Biochemist: Two sequences to start from. The target is NAP1-related protein 2, a plant member of the NAP1 histone chaperone family: MVAEKGKKAKLEEKGVEENSEQIDGALVFSIEKLQEIQDELEKINEEASEKVLEVEQKYNELRKPVYDKRHDIIKSIPDFWLTAFLSHPVLGELLTEEDQKIFKHINSLEVEDCKDLKSGYSITFNFNRNPYFEDTKLTKTFTFLDEGIKITATQIKWKEDMGLPNGVNHEKKGNKRQFVEERFVYHTC
The starting binder, a 64-residue minibinder of three helices, is: PSIRYIAILIIADYLIRYLRRRAARGDRRARRDAAYLEFLKRRYRKNPSAEREIVDMMEEVIRQ

The predicted pose of the binder on its target:
């Protein structure tokens, strides 16, 4: 019975354990090296992101006079934004008759980037003077958070009408106020 | 060109800008959708009768 040497294989088990122990140590070392390489890549990615931001800012400045020309033409088209939204198959279904009356007063739409382009997106509706509210700008801001998108919007300063002979219509106008505010808050894009 | 045609182009540009902002945070779906909507917009400019595809994609983005 000479099993103690090769078959007890403490040499083989030790060999496996030593290989496992060296593999574990080599694995840890390799993972640490990979972390160092990932850190190096991240530095390059950060520099690339800074260059992309610089390019985006440059071309935003180039687009500005083109947007201004577009705005001037749009101003000459009666009810352009109302017609544009109604003509859109999806957005047109979202507008009520009361929304349409208000949207006739839209002068322009502006997009404003946050200083950190990654953190947010704002769209501003500029309005002509109108009978519905005092504000000339209504802004909806999308803040991009790790947990999701946070939406905030201008609180609308509705005009008081009226000591006019519209007592019955006063209740409808009160509901109109709340109704438009809800639509503005929930409208996307 | 009609107001409908111009409205689709302008609104698509607003949606593409929105998607690109999301993509800048690492949203890979938004990056893909922005690229696809850009492609559909370019095709629609060349062939305005092909409106259905861009409108369907815009609806998908809007209803997210």
């Amino acid at each position: 019975m000479v099993a103690e040497k090769g078959k007890k294989a403490k040499l083989e088990e030790k060999g496996v354990e030593e290989n496992s122990e060296q593999i574990d140590g080599a694995l840890v070392f390799s993972i640490e090296k990979l972390q160092e390489i990932q850190d190096e890549l991240e530095k390059i990615n950060e520099e690339a992101s800074e260059k992309v931001l610089e390019v985006e800012q440059k071309y935003n400045e180039l687009r500005k006079p083109v947007y201004d020309k577009r705005h001037d033409i749009i101003k000459s088209i009666p009810d352009f934004w109302l017609t544009a939204f109604l003509s859109h198959p999806v957005l047109g279904e979202l507008l009520t008759e009361e929304d349409q009356k208000i949207f006739k007063h839209i002068n322009s739409l502006e997009v404003e980037d946050c200083k950190d382009l990654k953190s947010g997106y704002s769209i501003t509706f500029n309005f002509n003077r109108n009978p519905y509210f005092e504000d000339t700008k209504l802004t909806k801001t999308f803040t991009f958070l790790d947990e999701g998108i946070k939406i905030t919007a201008t609180q609308i300063k509705w005009k008081e009408d009226m000591g006019l002979p519209n007592g019955v219509n006063h209740e409808k106008k009160g509901n109109k106020r709340q109704f438009v505010e809800e639509r503005f808050v929930y409208h996307t894009c | 060109p009609s107001i409908r045609y111009i409205a689709i182009l302008i609104i698509a540009d607003y949606l593409i800008r929105y998607l690109r902002r999301r993509a800048a945070r690492g949203d890979r779906r938004a990056r893909r959708d922005a690229a696809y909507l850009e492609f559909l917009k370019r095709r629609y400019r060349k062939n305005p009768s092909a409106e259905r595809e861009i409108v369907d994609m815009m609806e998908e983005v809007i209803r997210q």
Where do they meet?

Structural biologist: Mostly along the binder's helix 1, with helix 3 alongside. In the model, binder I3, A7, I10 and I11 lie on an oily stretch of the target that includes T83, F80, W81, A84 and F85. Further along helix 1, binder Y14, R17, Y18 and R21 reach target strands carrying L109, V111, D113 and Y121. Binder V55, M58, E59 and I62, on helix 3, cover target H88, P89 and V90. Keep in mind that these contacts and every verdict below come from a structure prediction model, not from a laboratory measurement.

Biochemist: The first trial joins two helix 1 substitutions, Y18I/R21N. Is the variant worth pursuing for binding?

Structural biologist: Yes, it is predicted to bind far better, and both changes carry forward. Y18 packed on target Y121 and F144; I18 packs on Y121, I123, T188 and C189. R21 had a salt bridge with target D113, and N21 keeps a hydrogen bond to it. Elsewhere, binder D13 gains a salt bridge with target R70. A compact, greasy isoleucine probably suits I123, but the trial can't divide the credit between the two.

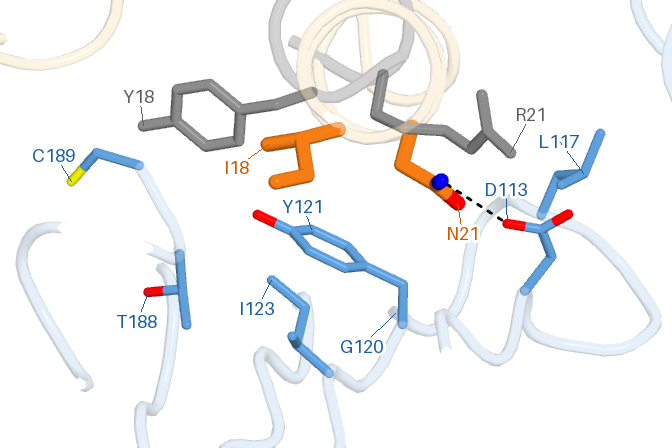
Close-up of Y18I/R21N near target D113, Y121, I123 and C189, with the old side chains gray, the new ones orange and the target's residues blue. The close-ups each come from a single predicted structure, whose polar contacts are dashed; the text goes by what most predictions agree on, which may be fewer bonds.

Biochemist: Next, N21R puts arginine back at 21 while keeping I18. Is this a worse binder than the current lead?

Structural biologist: Yes, it is predicted to bind worse, so N21 stays. R21 regains the salt bridge with target D113 and packs on V111 and Y121, so the local contacts don't explain the drop. Contacts do disappear elsewhere: binder R4 with P89, I11 with H88, and I62 with V90.

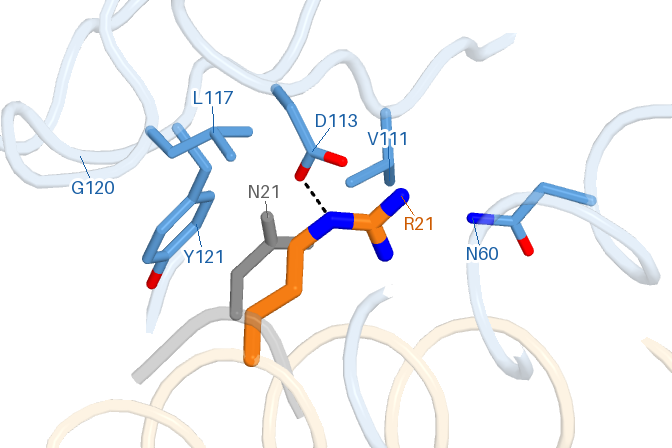
Close-up of N21R with target V111, D113 and Y121.

Biochemist: Say we engineered R22Q/I62A into the binder, one change on helix 1 and one on helix 3. Gain, loss, or no real change?

Structural biologist: A predicted loss, and neither is kept. Position 22 hydrogen-bonds to target Y121 before and after. I62 packed on target V90 and L91, while A62 reaches only V90. The smaller side chain likely covers less of that oily surface, though the paired trial doesn't prove it is to blame.

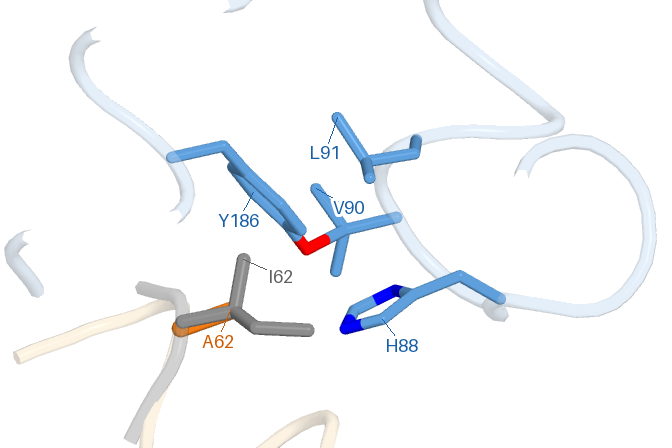
Close-up of I62A with target H88, V90 and L91.

Biochemist: I'm working through the start of helix 1 and would appreciate your view: does R4F/A7P make the binder stick better?

Structural biologist: No, binding is predicted to get much worse, and the current lead stands. R4 hydrogen-bonded to the backbone of target S87 and packed on P89, and A7 packed on A84. With F4 and P7, the model can't place either residue with confidence. Proline tends to disrupt a helix, which may matter here, but the two changes can't be separated.

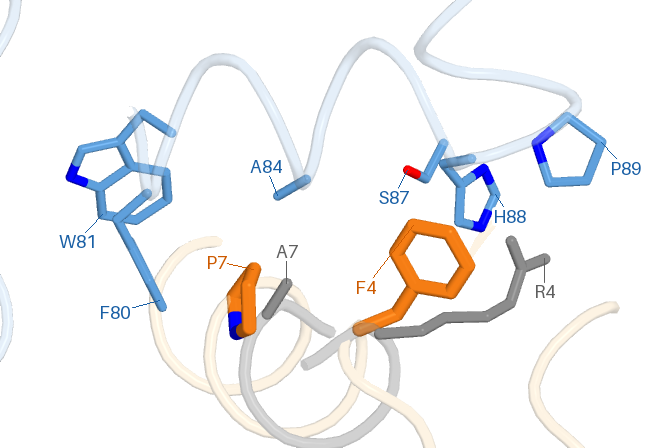
Close-up of R4F/A7P with target A84, S87 and P89.

Biochemist: Does E59S, on helix 3, leave binding unchanged?

Structural biologist: No, predicted binding goes down, and E59 is retained. E59 packed on target V90; S59 only grazes H88 and V90. The binder also shifts, and R4 loses P89 while I11 loses F85. Serine is probably too short to cover V90 as glutamate's longer chain does.

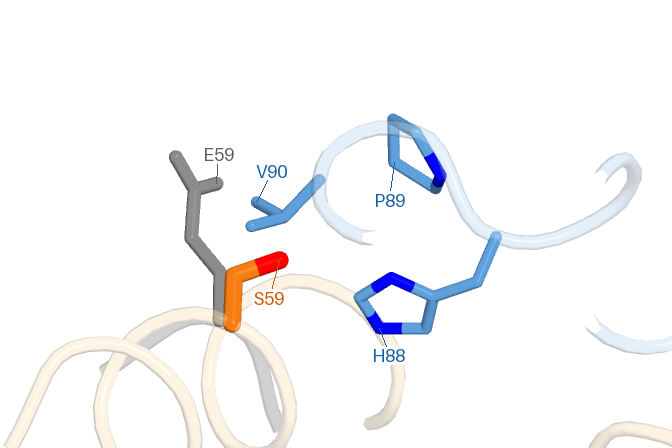
Close-up of E59S with target H88, P89 and V90.

Biochemist: R25G is near the end of helix 1. Is that variant worse at binding than the current lead?

Structural biologist: No, it is predicted to be better, and G25 is carried forward. That is surprising on contacts alone: R25 packed on target F144 and hydrogen-bonded to the backbone of L145, while G25 scarcely meets F144. Nothing in the listed contacts explains the gain. It does suggest that the arginine's contacts there weren't needed.

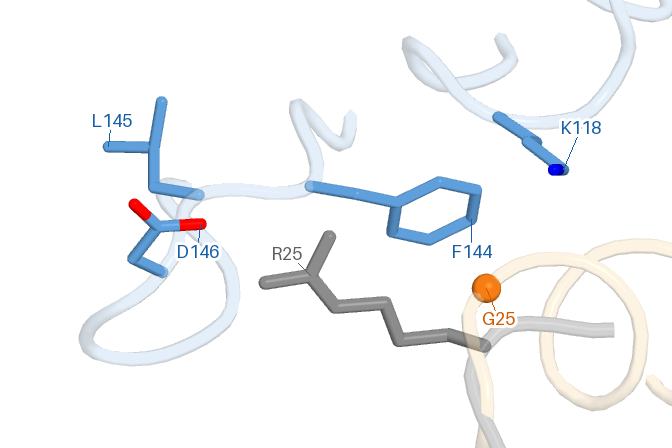
Close-up of R25G with target F144 and L145.

Biochemist: Now I10E/R17F, both on helix 1. Worth pursuing for binding?

Structural biologist: No, it is predicted to bind far worse, and it is dropped. I10 packed on target R70, F80 and W81. R17 had a salt bridge with D113, a hydrogen bond to the backbone of V111, and packing on Y67 and V111. Neither new residue gets a confident position. A charged glutamate is a poor match for F80 and W81, and phenylalanine can't pair with D113, so either change could contribute.

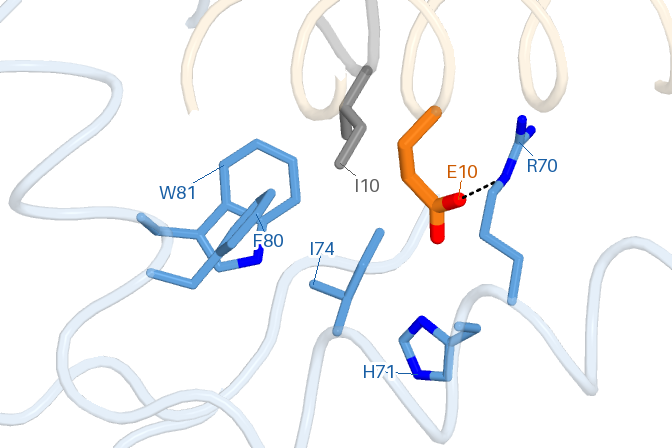
Close-up of I10E with target R70, F80 and W81.

Biochemist: R17M tests position 17 alone. Is it a worse binder than the current lead?

Structural biologist: Yes, far worse by prediction, so R17 remains. The binder settles in a different pose, with M17 packing on target H187 instead of meeting Y67, V111 and D113. Methionine has a similar length but no charge, so losing the pairing with D113 is the likely problem.

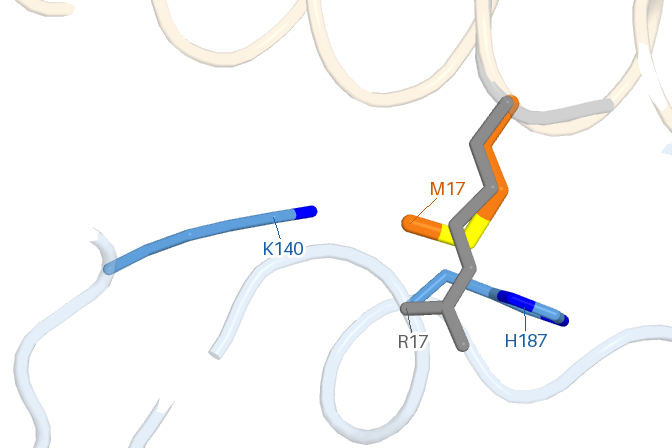
Close-up of R17M, with the old binder laid onto the new pose, showing target K140 and H187.

Biochemist: Say we engineered R17Q instead, which is polar but uncharged. Gain, loss, or no real change?

Structural biologist: Loss, and a large one in the prediction; R17 stays again. Q17 also ends up on target H187, the pose shifts, and binder R4 and I8 both lose P89. Polarity alone doesn't seem to replace the positive charge facing D113.

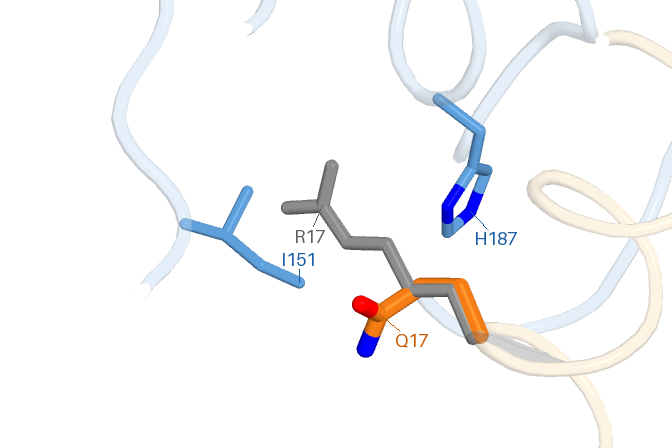
Close-up of R17Q, with the old binder laid onto the new pose, showing target I151 and H187.

Biochemist: Over on helix 3, I'd value your view of M58Q: does it make the binder stick better to the target?

Structural biologist: Yes, binding is predicted to improve, and Q58 joins the current lead. M58 packed on target H88; Q58 hydrogen-bonds to it. A polar partner plausibly suits histidine better than a greasy one. Binder R31 also gains a salt bridge with target E56, while R17 gives up its packing on Y67.

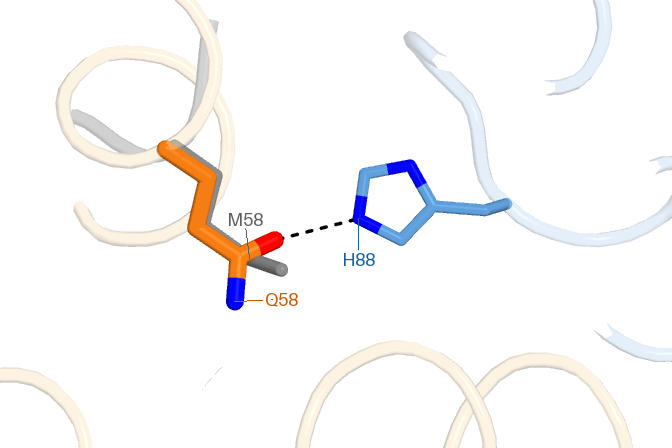
Close-up of M58Q with target H88.

Biochemist: Does V55P, one turn earlier on helix 3, leave binding unchanged?

Structural biologist: No, it is predicted to go down, and V55 is kept. P55 still packs on target P89 and even adds V90, so the loss isn't in its own contacts. Proline fits poorly inside a helix, which may be the cost. Elsewhere, I11 loses L91 and I62 loses V90.

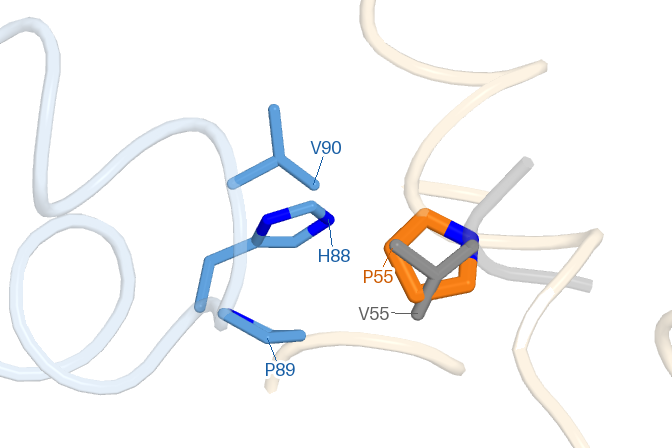
Close-up of V55P with target P89 and V90.

Biochemist: R31I removes the arginine that pairs with target E56. Is the variant worse than the current lead?

Structural biologist: No, it is predicted to be about equivalent, so the lead keeps R31. I31, on helix 2, has no steady target contact. The salt bridge with E56 therefore seems to add little.

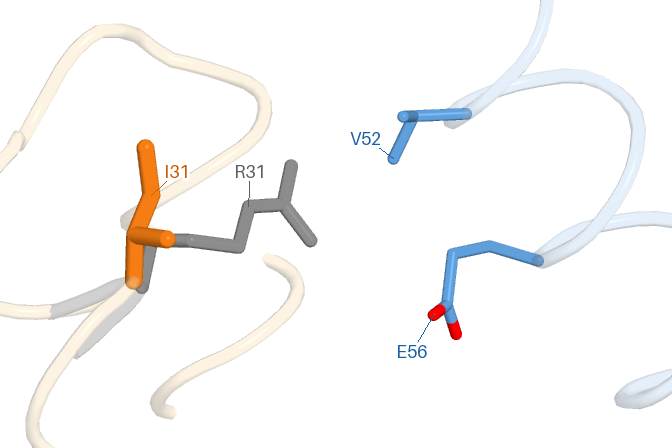
Close-up of R31I with target V52 and E56.

Biochemist: Is E51Q, at the start of helix 3's contact region, worth pursuing for binding?

Structural biologist: Not for binding; the prediction is essentially unchanged, and E51 stays. Both side chains only brush target P89, so removing the charge has little to act on.

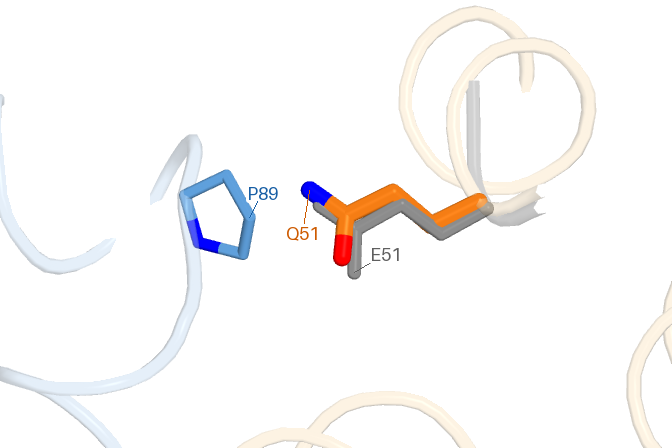
Close-up of E51Q with target P89.

Biochemist: R17F/R63I returns to position 17 and adds a change on helix 3. Is it a worse binder than the current lead?

Structural biologist: Yes, far worse in the prediction, and neither change is kept. F17 still packs on target V111, E112 and D113, but the salt bridge and the hydrogen bond to V111's backbone are gone. R63 hardly met L94, and I63 has no steady contact. The pose shifts too, costing N21's bond to D113 and R31's to E56. The missing charge at 17 is the likelier cause, though the pair was tested together.

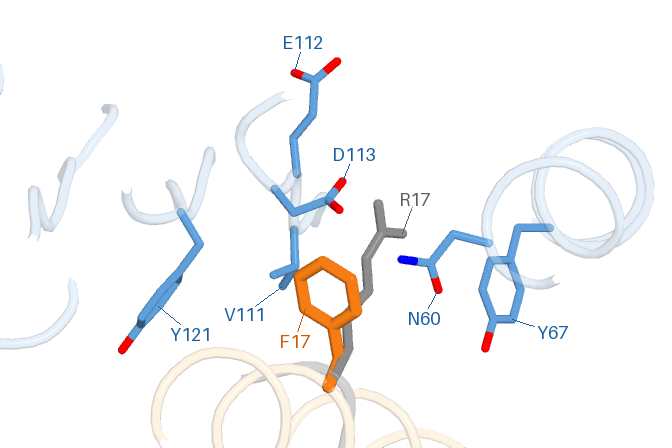
Close-up of R17F with target V111, E112 and D113.

Biochemist: N21R again, now with G25 and Q58 present. Gain, loss, or no real change?

Structural biologist: No real change is predicted, so N21 stays. R21 forms a salt bridge with target D113 and packs on L117 and Y121. However, R17 loses its own salt bridge with D113 and sits near the like charge of R70. Two arginines probably compete for one aspartate, leaving no net benefit.

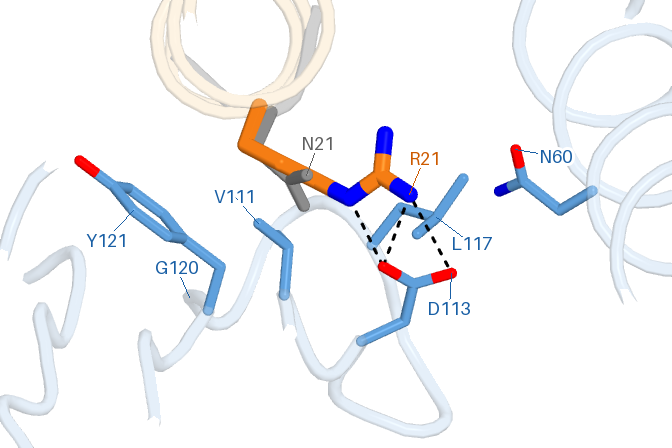
Close-up of N21R in the later background, with target D113, L117 and Y121.

Biochemist: On helix 3 once more: does V55Q/E59V make the binder stick better?

Structural biologist: No, binding is predicted to become much worse, and both originals stay. Q55 still packs on target P89, and V59 still packs on V90. The losses are elsewhere: R4 and I8 leave P89, and I62 leaves V90. The contacts at the two changed positions don't account for so large a drop.

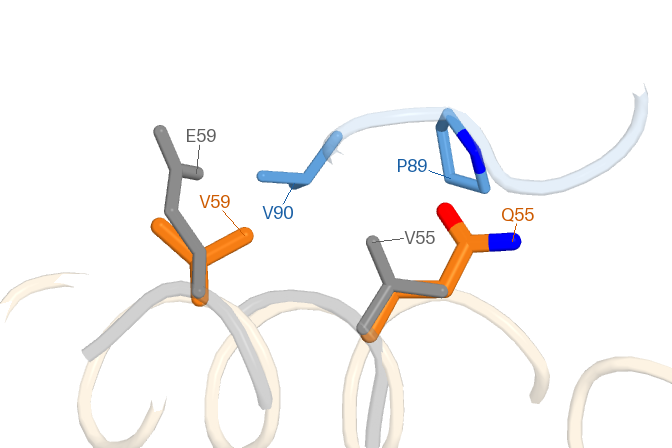
Close-up of V55Q/E59V with target P89 and V90.

Biochemist: Does Q58L leave binding unchanged?

Structural biologist: No, it is predicted to fall a long way, so Q58 is retained. L58 has no steady target contact, the pose shifts, and R4 and I8 lose P89. Leucine can't hydrogen-bond to H88 as glutamine does, which is a plausible reason.

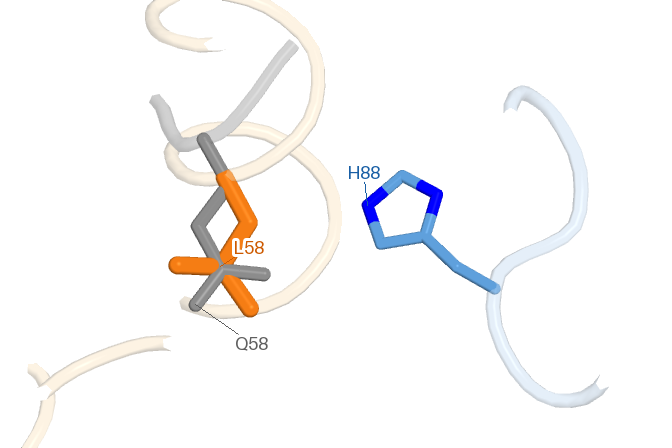
Close-up of Q58L with target H88.

Biochemist: Where does that leave the design?

Structural biologist: The best predicted binder is the start plus Y18I, R21N, R25G and M58Q, and it is predicted to be far better than the start: PSIRYIAILIIADYLIRILRNRAAGGDRRARRDAAYLEFLKRRYRKNPSAEREIVDMQEEVIRQ

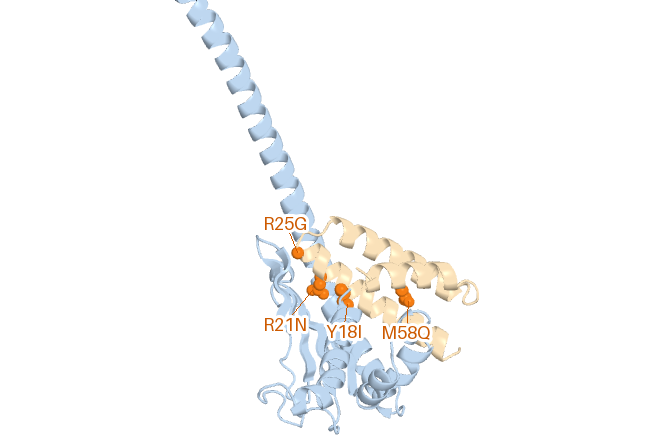
The whole final complex, with the target pale blue, the binder pale orange and the side chains that differ from the start shown as orange spheres.

Biochemist: So what does this target want from a binder?

Structural biologist: The predictions favor a positive charge at position 17, facing D113 and the backbone of V111. Methionine and glutamine each failed there alone, and phenylalanine failed in both pairs. Position 58 favors a side chain that can hydrogen-bond to H88: glutamine over methionine, and strongly over leucine.

Oily side chains belong where I10 and I11 meet F80, W81 and L91, and where I62 covers V90 and L91, though I10E and I62A were only tried in pairs. Isoleucine at 18 came with asparagine at 21, so their shares are unknown. Arginine at 21 looked worse in one background and neutral in another, so a second arginine near D113 earns nothing.

At 59, keep a chain long enough to cover V90; serine falls short. At 55, valine is favored over proline, and proline inside either contacting helix looks risky. Position 25 does better with glycine than arginine, for reasons the contacts don't show, while 31 and 51 tolerate the changes tried. Above all, a new contact is not a gain if it costs R17 its partner or shifts helix 1 off the P89 region.